Engineer: The target is a peptidase M24 domain-containing protein from Bacillales. The site combines a strand's backbone hydrogen-bonding groups with oily and charged side chains. How can a 72-residue minibinder satisfy all three?

The target sequence: MLFDLGVIVDGYCSDITRTFIYQEASEKQKDIYQTVLNAEMAALEMSKPGVRIGDLDLKARGLISEAGYGEYFPHRLGHGLGISVHEFPSMSQANDDLLQEGMVYTIEPGIYVPGVGGVRIEDDVLITADGPVTLTNYPKELTIIK

The starting binder: RPIVFRIRAPRPPEVWVRHSSTGVRLSGVRLRRDADGVYVLELDPARVPAGEPLELTIRTPAPGRIDLEHLV

In silico complex, binder last:
Amino acid sequence: MLFDLGVIVDGYCSDITRTFIYQEASEKQKDIYQTVLNAEMAALEMSKPGVRIGDLDLKARGLISEAGYGEYFPHRLGHGLGISVHEFPSMSQANDDLLQEGMVYTIEPGIYVPGVGGVRIEDDVLITADGPVTLTNYPKELTIIK
Amino acid sequence: RPIVFRIRAPRPPEVWVRHSSTGVRLSGVRLRRDADGVYVLELDPARVPAGEPLELTIRTPAPGRIDLEHLV
Repeated sequence: MLFDLGVIVDGYCSDITRTFIYQEASEKQKDIYQTVLNAEMAALEMSKPGVRIGDLDLKARGLISEAGYGEYFPHRLGHGLGISVHEFPSMSQANDDLLQEGMVYTIEPGIYVPGVGGVRIEDDVLITADGPVTLTNYPKELTIIK
Repeated sequence: RPIVFRIRAPRPPEVWVRHSSTGVRLSGVRLRRDADGVYVLELDPARVPAGEPLELTIRTPAPGRIDLEHLV
């Protein structure tokens, strides 16, 4: 059951992405993973009614750029979820709309470095009056599959 | 022994496993539903190079929590 607010959310899609590494991870891969994780957590933490949607993207993009990976984050932060997976709003830096209670969207920053590989961490967020609720459940820390 | 994930979702999920470096789908991926209604995703370790970053995406056409567990 997706919600705790007495609202039935039938017809919304759910979407989760995690990046795993088999056997061992290089120090570069670990650094990239942690950078994406920090960006996702920062965007999640600031998600509340009244926040400019584009500021979520700018926050994540800023942290990724400060870590030296700015050119390797090639897509928007996320998108709205509804009856289809890629519903509005677009969670992109240019979007001046404000987050509103009841919105459901993805946060999915990614870094893709040629020759090293890529990392994307994606979670679904419901905006409540009390802030964000994550609808997707799996540890965000890097899982190395042995 | 296979790499196994367990997935609880409100509807049968669509699952993609891709090499994150190329976006190419990993072959030999199997998804089944067990007697308890849990979706079991199995990957063949012979098809995964060491150090390979894999992107696992799980999507459902309905609202609900998606619970994912890597089974050691």

Analyst: It starts by pairing its fifth strand with the target's stretch from Ser14 to Phe20. Every complex here is modelled, and every outcome is a prediction rather than a measurement.

Engineer: What does S20Y, in a binder loop, do?

Analyst: It comes out far behind in the prediction. Ser20 nestles against target Gly118 and hydrogen-bonds to its backbone; with tyrosine, no reliable placement emerges. The ring probably needs too much room. The start remains the incumbent.

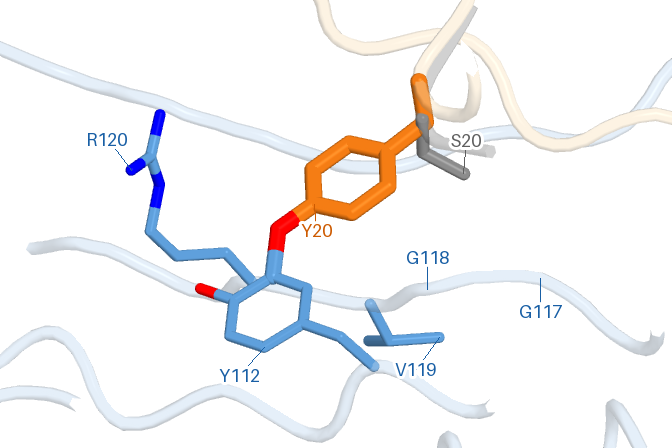
S20Y near target Gly117 and Gly118, with the old side chain gray, the new one orange and target residues blue. These views use one predicted model apiece and draw its polar contacts as dashes; a bond that most other predictions lack is treated as absent in the text.

Engineer: And E69K, a charge reversal on the sixth strand?

Analyst: Computed binding holds level, so it is not kept. Glu69 only grazes target Tyr138, and lysine finds no lasting partner. Binder Leu68 and His70 lose contacts at no evident cost.

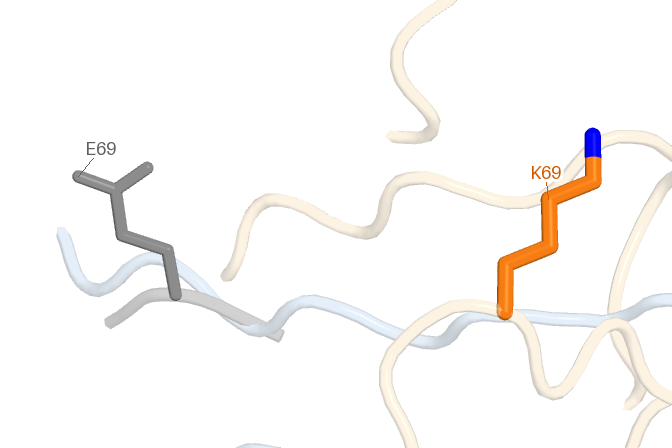
E69K, with the old binder overlaid on the new pose and no target residue close enough to draw.

Engineer: What about L56D/I66H?

Analyst: The predicted effect is neutral, and the incumbent stays. Asp56 retains leucine's backbone bond to target Arg18 and contact with Phe20. His66 gives up isoleucine's hold on target Ser14, Ile16 and Asn137, while binder Pro53 gains contacts elsewhere, which may compensate.

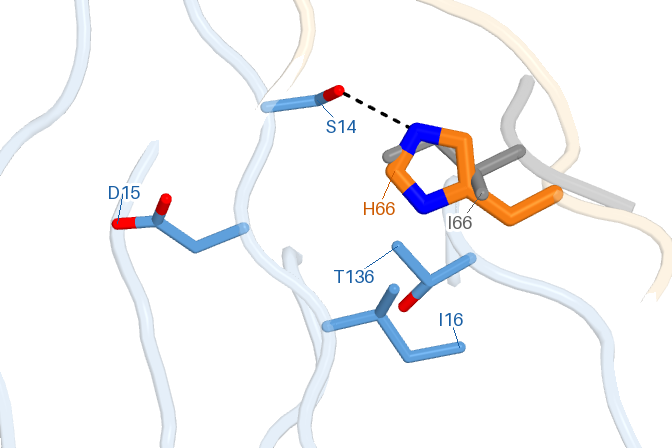
I66H near target Ser14, Ile16 and Thr136.

Engineer: How does the loop mutation R65E fare?

Analyst: It ties in the prediction and is dropped. Arginine's hydrogen bond to the target's Thr134 backbone disappears, and glutamate merely brushes Leu135 and Asn137. That bond seems dispensable.

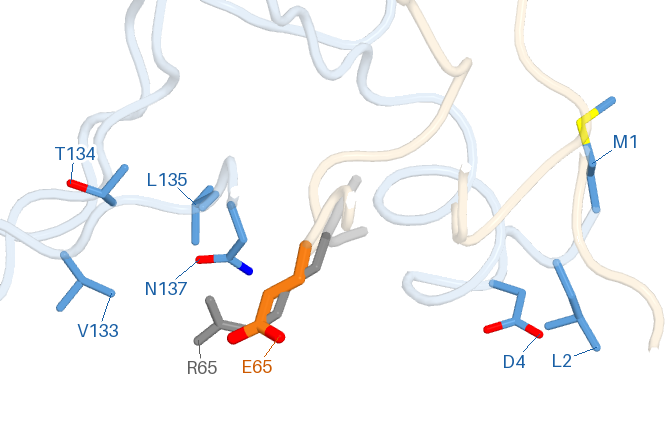
R65E near target Thr134, Leu135 and Asn137.

Engineer: And T60V/P61K, where the fifth strand ends?

Analyst: Computed binding goes up, making this the incumbent. Val60 keeps threonine's backbone bond to target Ser14. Lys61 rests against target Cys13, which proline hardly reached, and binder Thr57 gains a hydrogen bond to target Arg120. Closer contact may help, but neither mutation can be credited alone.

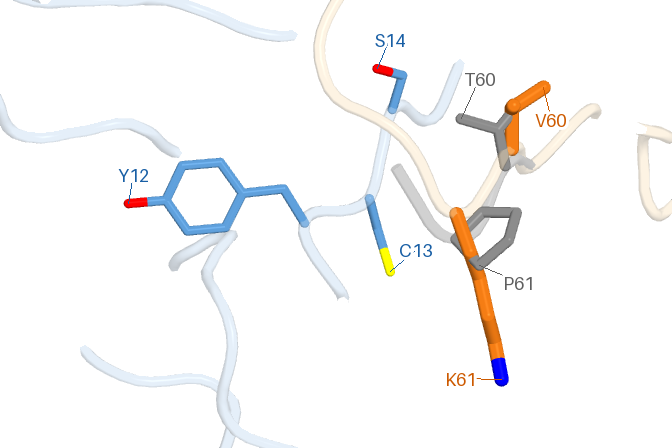
T60V/P61K beside target Tyr12, Cys13 and Ser14.

Engineer: What follows from R1Q/A50S, both in loops?

Analyst: Predicted binding is unchanged, and neither is retained. Arg1 scarcely meets target Lys146, and glutamine has no stable contact. Ser50 preserves alanine's contact with target Gln23 and adds a hydrogen bond, without apparent benefit.

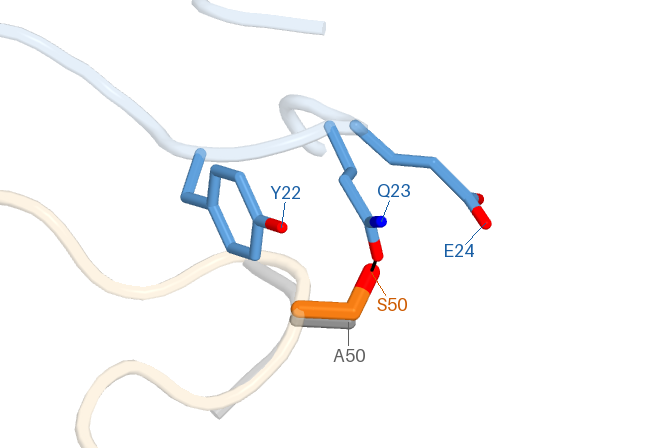
A50S beside target Tyr22, Gln23 and Glu24.

Engineer: And P63S, in the loop after the fifth strand?

Analyst: The prediction is a draw, so proline stays. Both residues lie against target Tyr12, suggesting that proline's rigid ring is not essential.

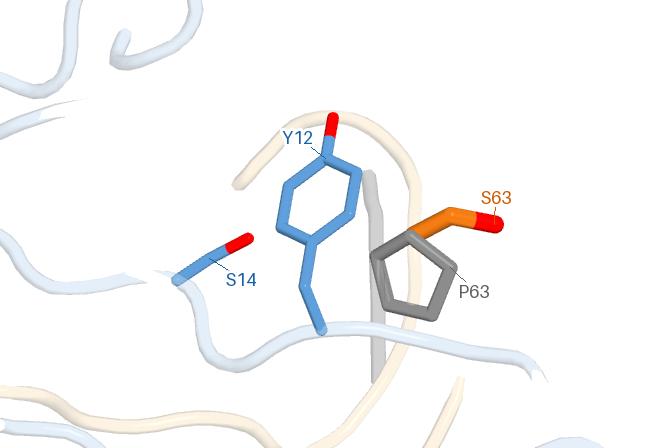
P63S near target Tyr12 and Ser14.

Engineer: What happens with G51S/L54P?

Analyst: Computed binding stays about the same, and the pair is set aside. Ser51 loses glycine's backbone bonds to target Tyr22 and Gln29. The binder repositions, with residue 54 bonding to target Tyr22 instead of Phe20. Proline has no backbone NH to donate, which may encourage that rearrangement.

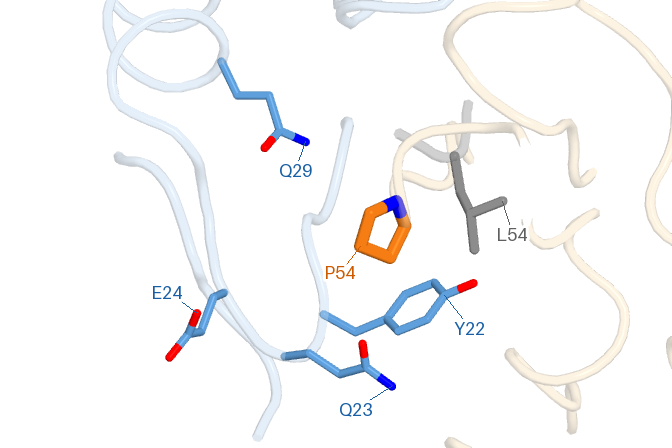
L54P near target Tyr22 and Gln29, with the old binder overlaid on the new pose.

Engineer: What about E55F, within the fifth strand?

Analyst: It is predicted to strengthen binding and becomes the incumbent. Glutamate makes a salt bridge with target Arg120 and a hydrogen bond with Tyr112. Phenylalanine trades these for broad contact with target Thr19, Tyr112, Gly118, Val119 and Arg120. Covering that patch plausibly pays better than pairing charges that water already stabilizes.

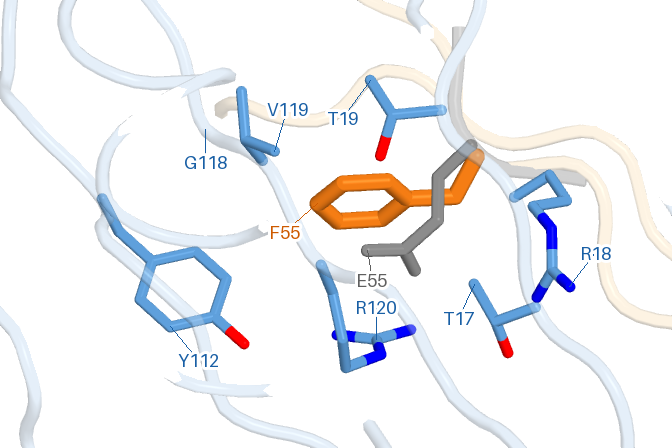
E55F among target Thr19, Tyr112, Gly118, Val119 and Arg120.

Engineer: And R59H, farther along that strand?

Analyst: The predicted effect is negligible, so arginine remains. Its salt bridge with target Asp15 becomes a histidine hydrogen bond, with added contact at Cys13. Either polar partner seems adequate.

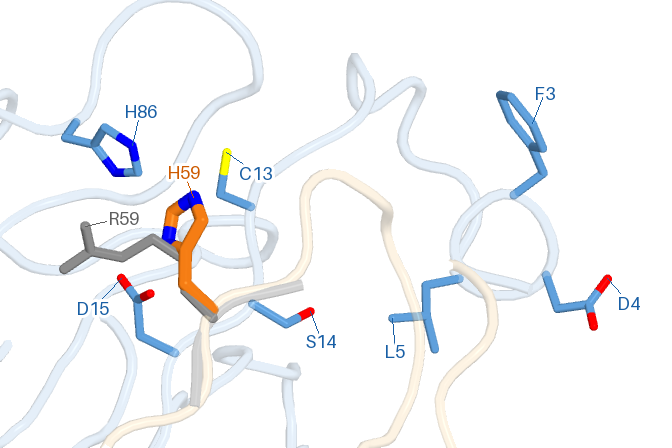
R59H near target Cys13 and Asp15.

Engineer: What does P63L do?

Analyst: It comes out ahead in the prediction and takes over as incumbent. Proline here touches target Asp10; leucine reaches Phe3, Tyr12 and Val104 and forms a backbone bond with Val9. Binder Arg11 also gains a salt bridge with target Asp10. Since serine also frees a backbone NH yet brings no gain, the larger hydrophobic side chain probably matters.

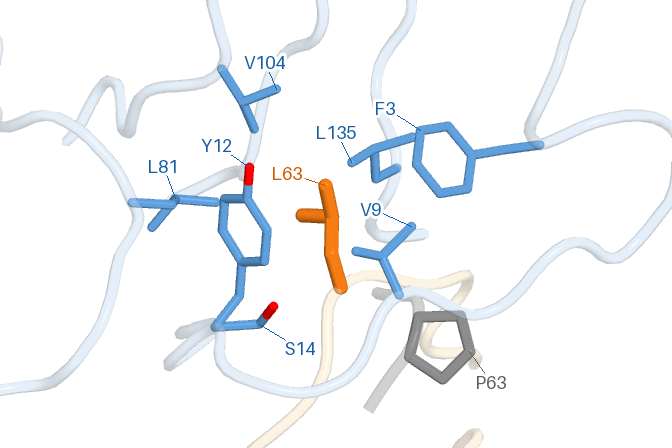
P63L among target Phe3, Val9, Tyr12 and Val104.

Engineer: And I66D, in the same loop?

Analyst: Computed binding goes down, so it is discarded. Isoleucine's backbone bonds to target Leu135 and Asn137 vanish, aspartate holds nothing steadily, and the binder moves, losing Ala62's bonds to target Tyr12 and Ser14. Histidine is tolerated here in an earlier double mutant, so the trouble may be the negative charge or this wider disruption.

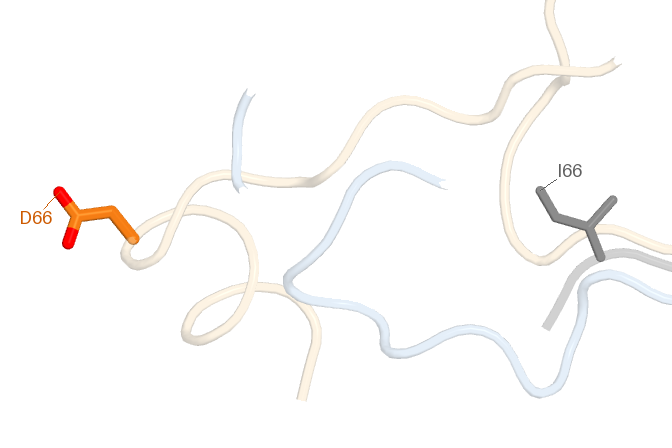
I66D, with the old binder overlaid on the new pose and no target residue near enough to show.

Engineer: How about F5Y/I58V, on the first and fifth strands?

Analyst: The pair draws level in the prediction and is not adopted. Tyr5 keeps phenylalanine's contact with target Ile145 but exchanges Phe20 for Tyr138. Val58 preserves the backbone bond to target Ile16 and touches its side chain. These conservative swaps appear to fit.

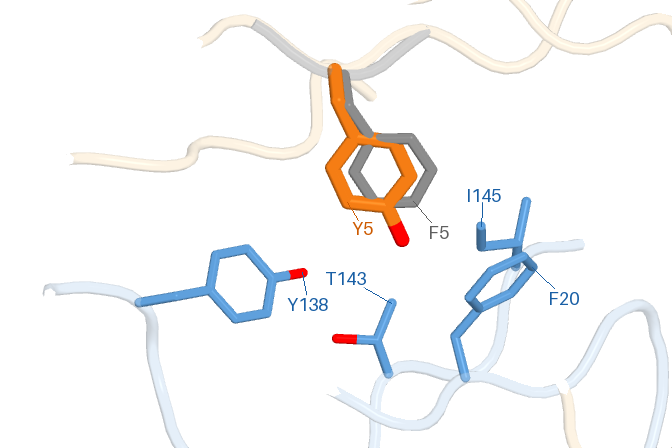
F5Y near target Phe20, Tyr138 and Ile145.

Engineer: What if F55E restores the original residue?

Analyst: The predicted effect is negative, and phenylalanine stays. The bonds to target Tyr112 and Arg120 return, but the ring's broad coverage is lost. This supports the inference that the patch favors nonpolar contact over a salt bridge.

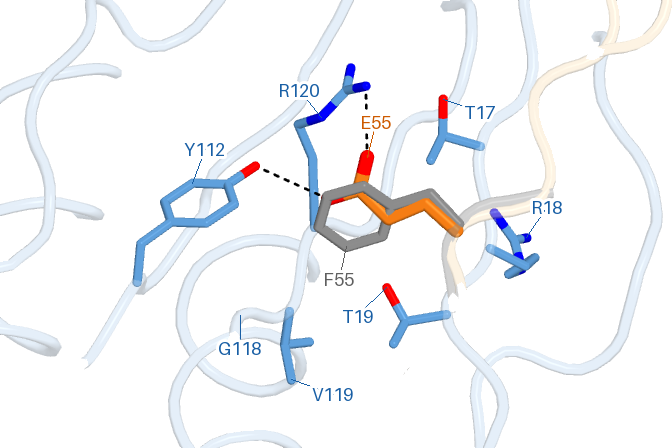
F55E near target Thr19, Tyr112 and Arg120.

Engineer: And A50S by itself?

Analyst: Computed binding is steady, so alanine remains. Serine again adds a hydrogen bond to target Gln23, perhaps only replacing one made with water.

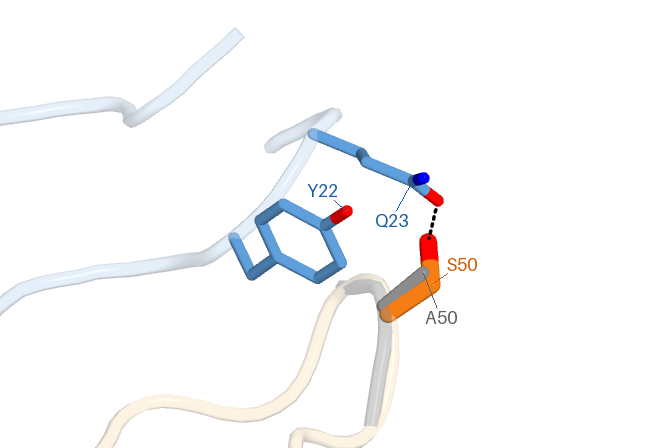
A50S beside target Tyr22 and Gln23.

Engineer: What comes of L54Q/L68Y, on the fifth and sixth strands?

Analyst: Predicted binding drops sharply, and the incumbent stands. The binder slides, with Gln54 pairing with target Tyr22 instead of Phe20. Tyr68 loses leucine's contact with target Arg18 and backbone bond to Asn137, touching Ile16 and Tyr138 instead. A similar slip is tolerated with Pro54, so slipping alone may not explain it, and neither mutation is isolated.

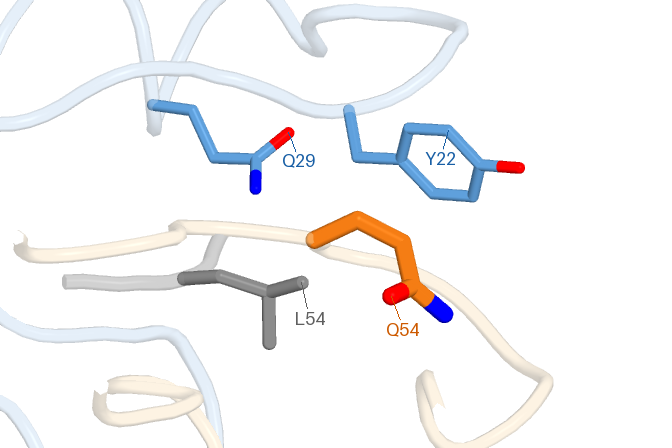
L54Q near target Tyr22 and Gln29, with the old binder overlaid on the new pose.

Engineer: And I3W/I58M?

Analyst: The pair is predicted to weaken binding greatly and is rejected. Trp3 keeps isoleucine's contact with target Ile145 but loses Tyr22. Met58 retains the backbone bond to target Ile16 and adds side-chain contact. These modest differences don't explain so large a loss.

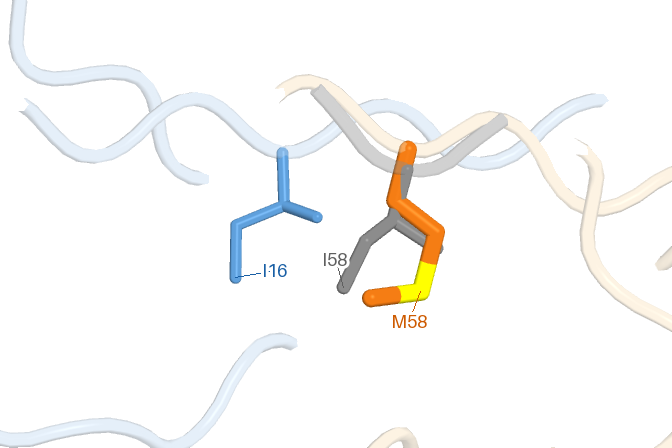
I58M beside target Ile16.

Engineer: What about E69T?

Analyst: The prediction shows no real change, so glutamate stays. Both residues just skim target Tyr138. As with lysine, this side chain seems to matter little.

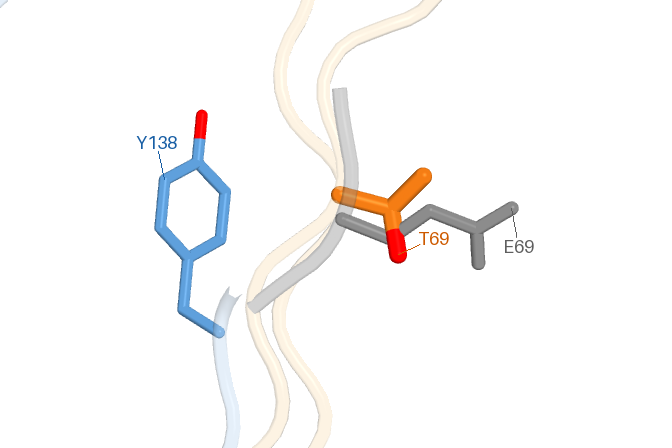
E69T near target Tyr138.

Engineer: Which design is best overall?

Analyst: The incumbent carrying T60V/P61K, E55F and P63L, which comes out far ahead of the start in the prediction.

Its sequence: RPIVFRIRAPRPPEVWVRHSSTGVRLSGVRLRRDADGVYVLELDPARVPAGEPLFLTIRVKALGRIDLEHLV

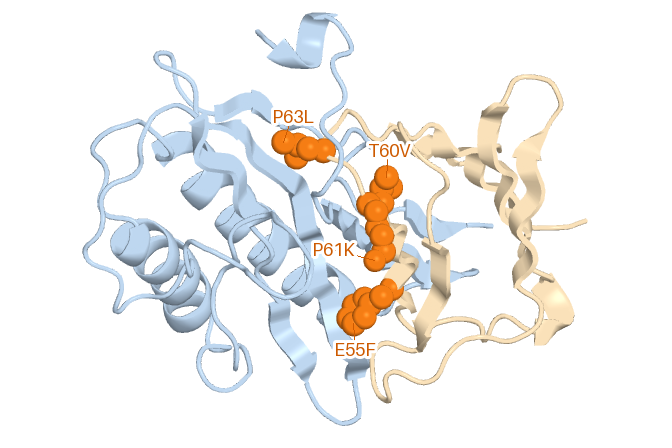
The final complex, with the target pale blue, the binder pale orange and side chains that differ from the start as orange spheres.

Engineer: So what does this target want from a binder?

Analyst: The predictions favor backbone pairing from binder residues 54 to 62 along target Tyr12 to Phe20, reinforced by nonpolar side chains. They favor an aromatic ring at binder position 55, against target Tyr112 and Arg120, and leucine at 63, reaching target Phe3, Tyr12 and Val104. Val60 and Lys61 are supported only as a pair.

On the binder, keep small Ser20 against target Gly118, and avoid tyrosine there, glutamate at 55 and aspartate at 66. Retaining hydrophobic Ile3, Leu54, Ile58 and Leu68 is prudent, since I3W/I58M and L54Q/L68Y both carry large predicted penalties. Binder positions 50, 59, 65 and 69 tolerate the polar swaps tried, with no computed gain.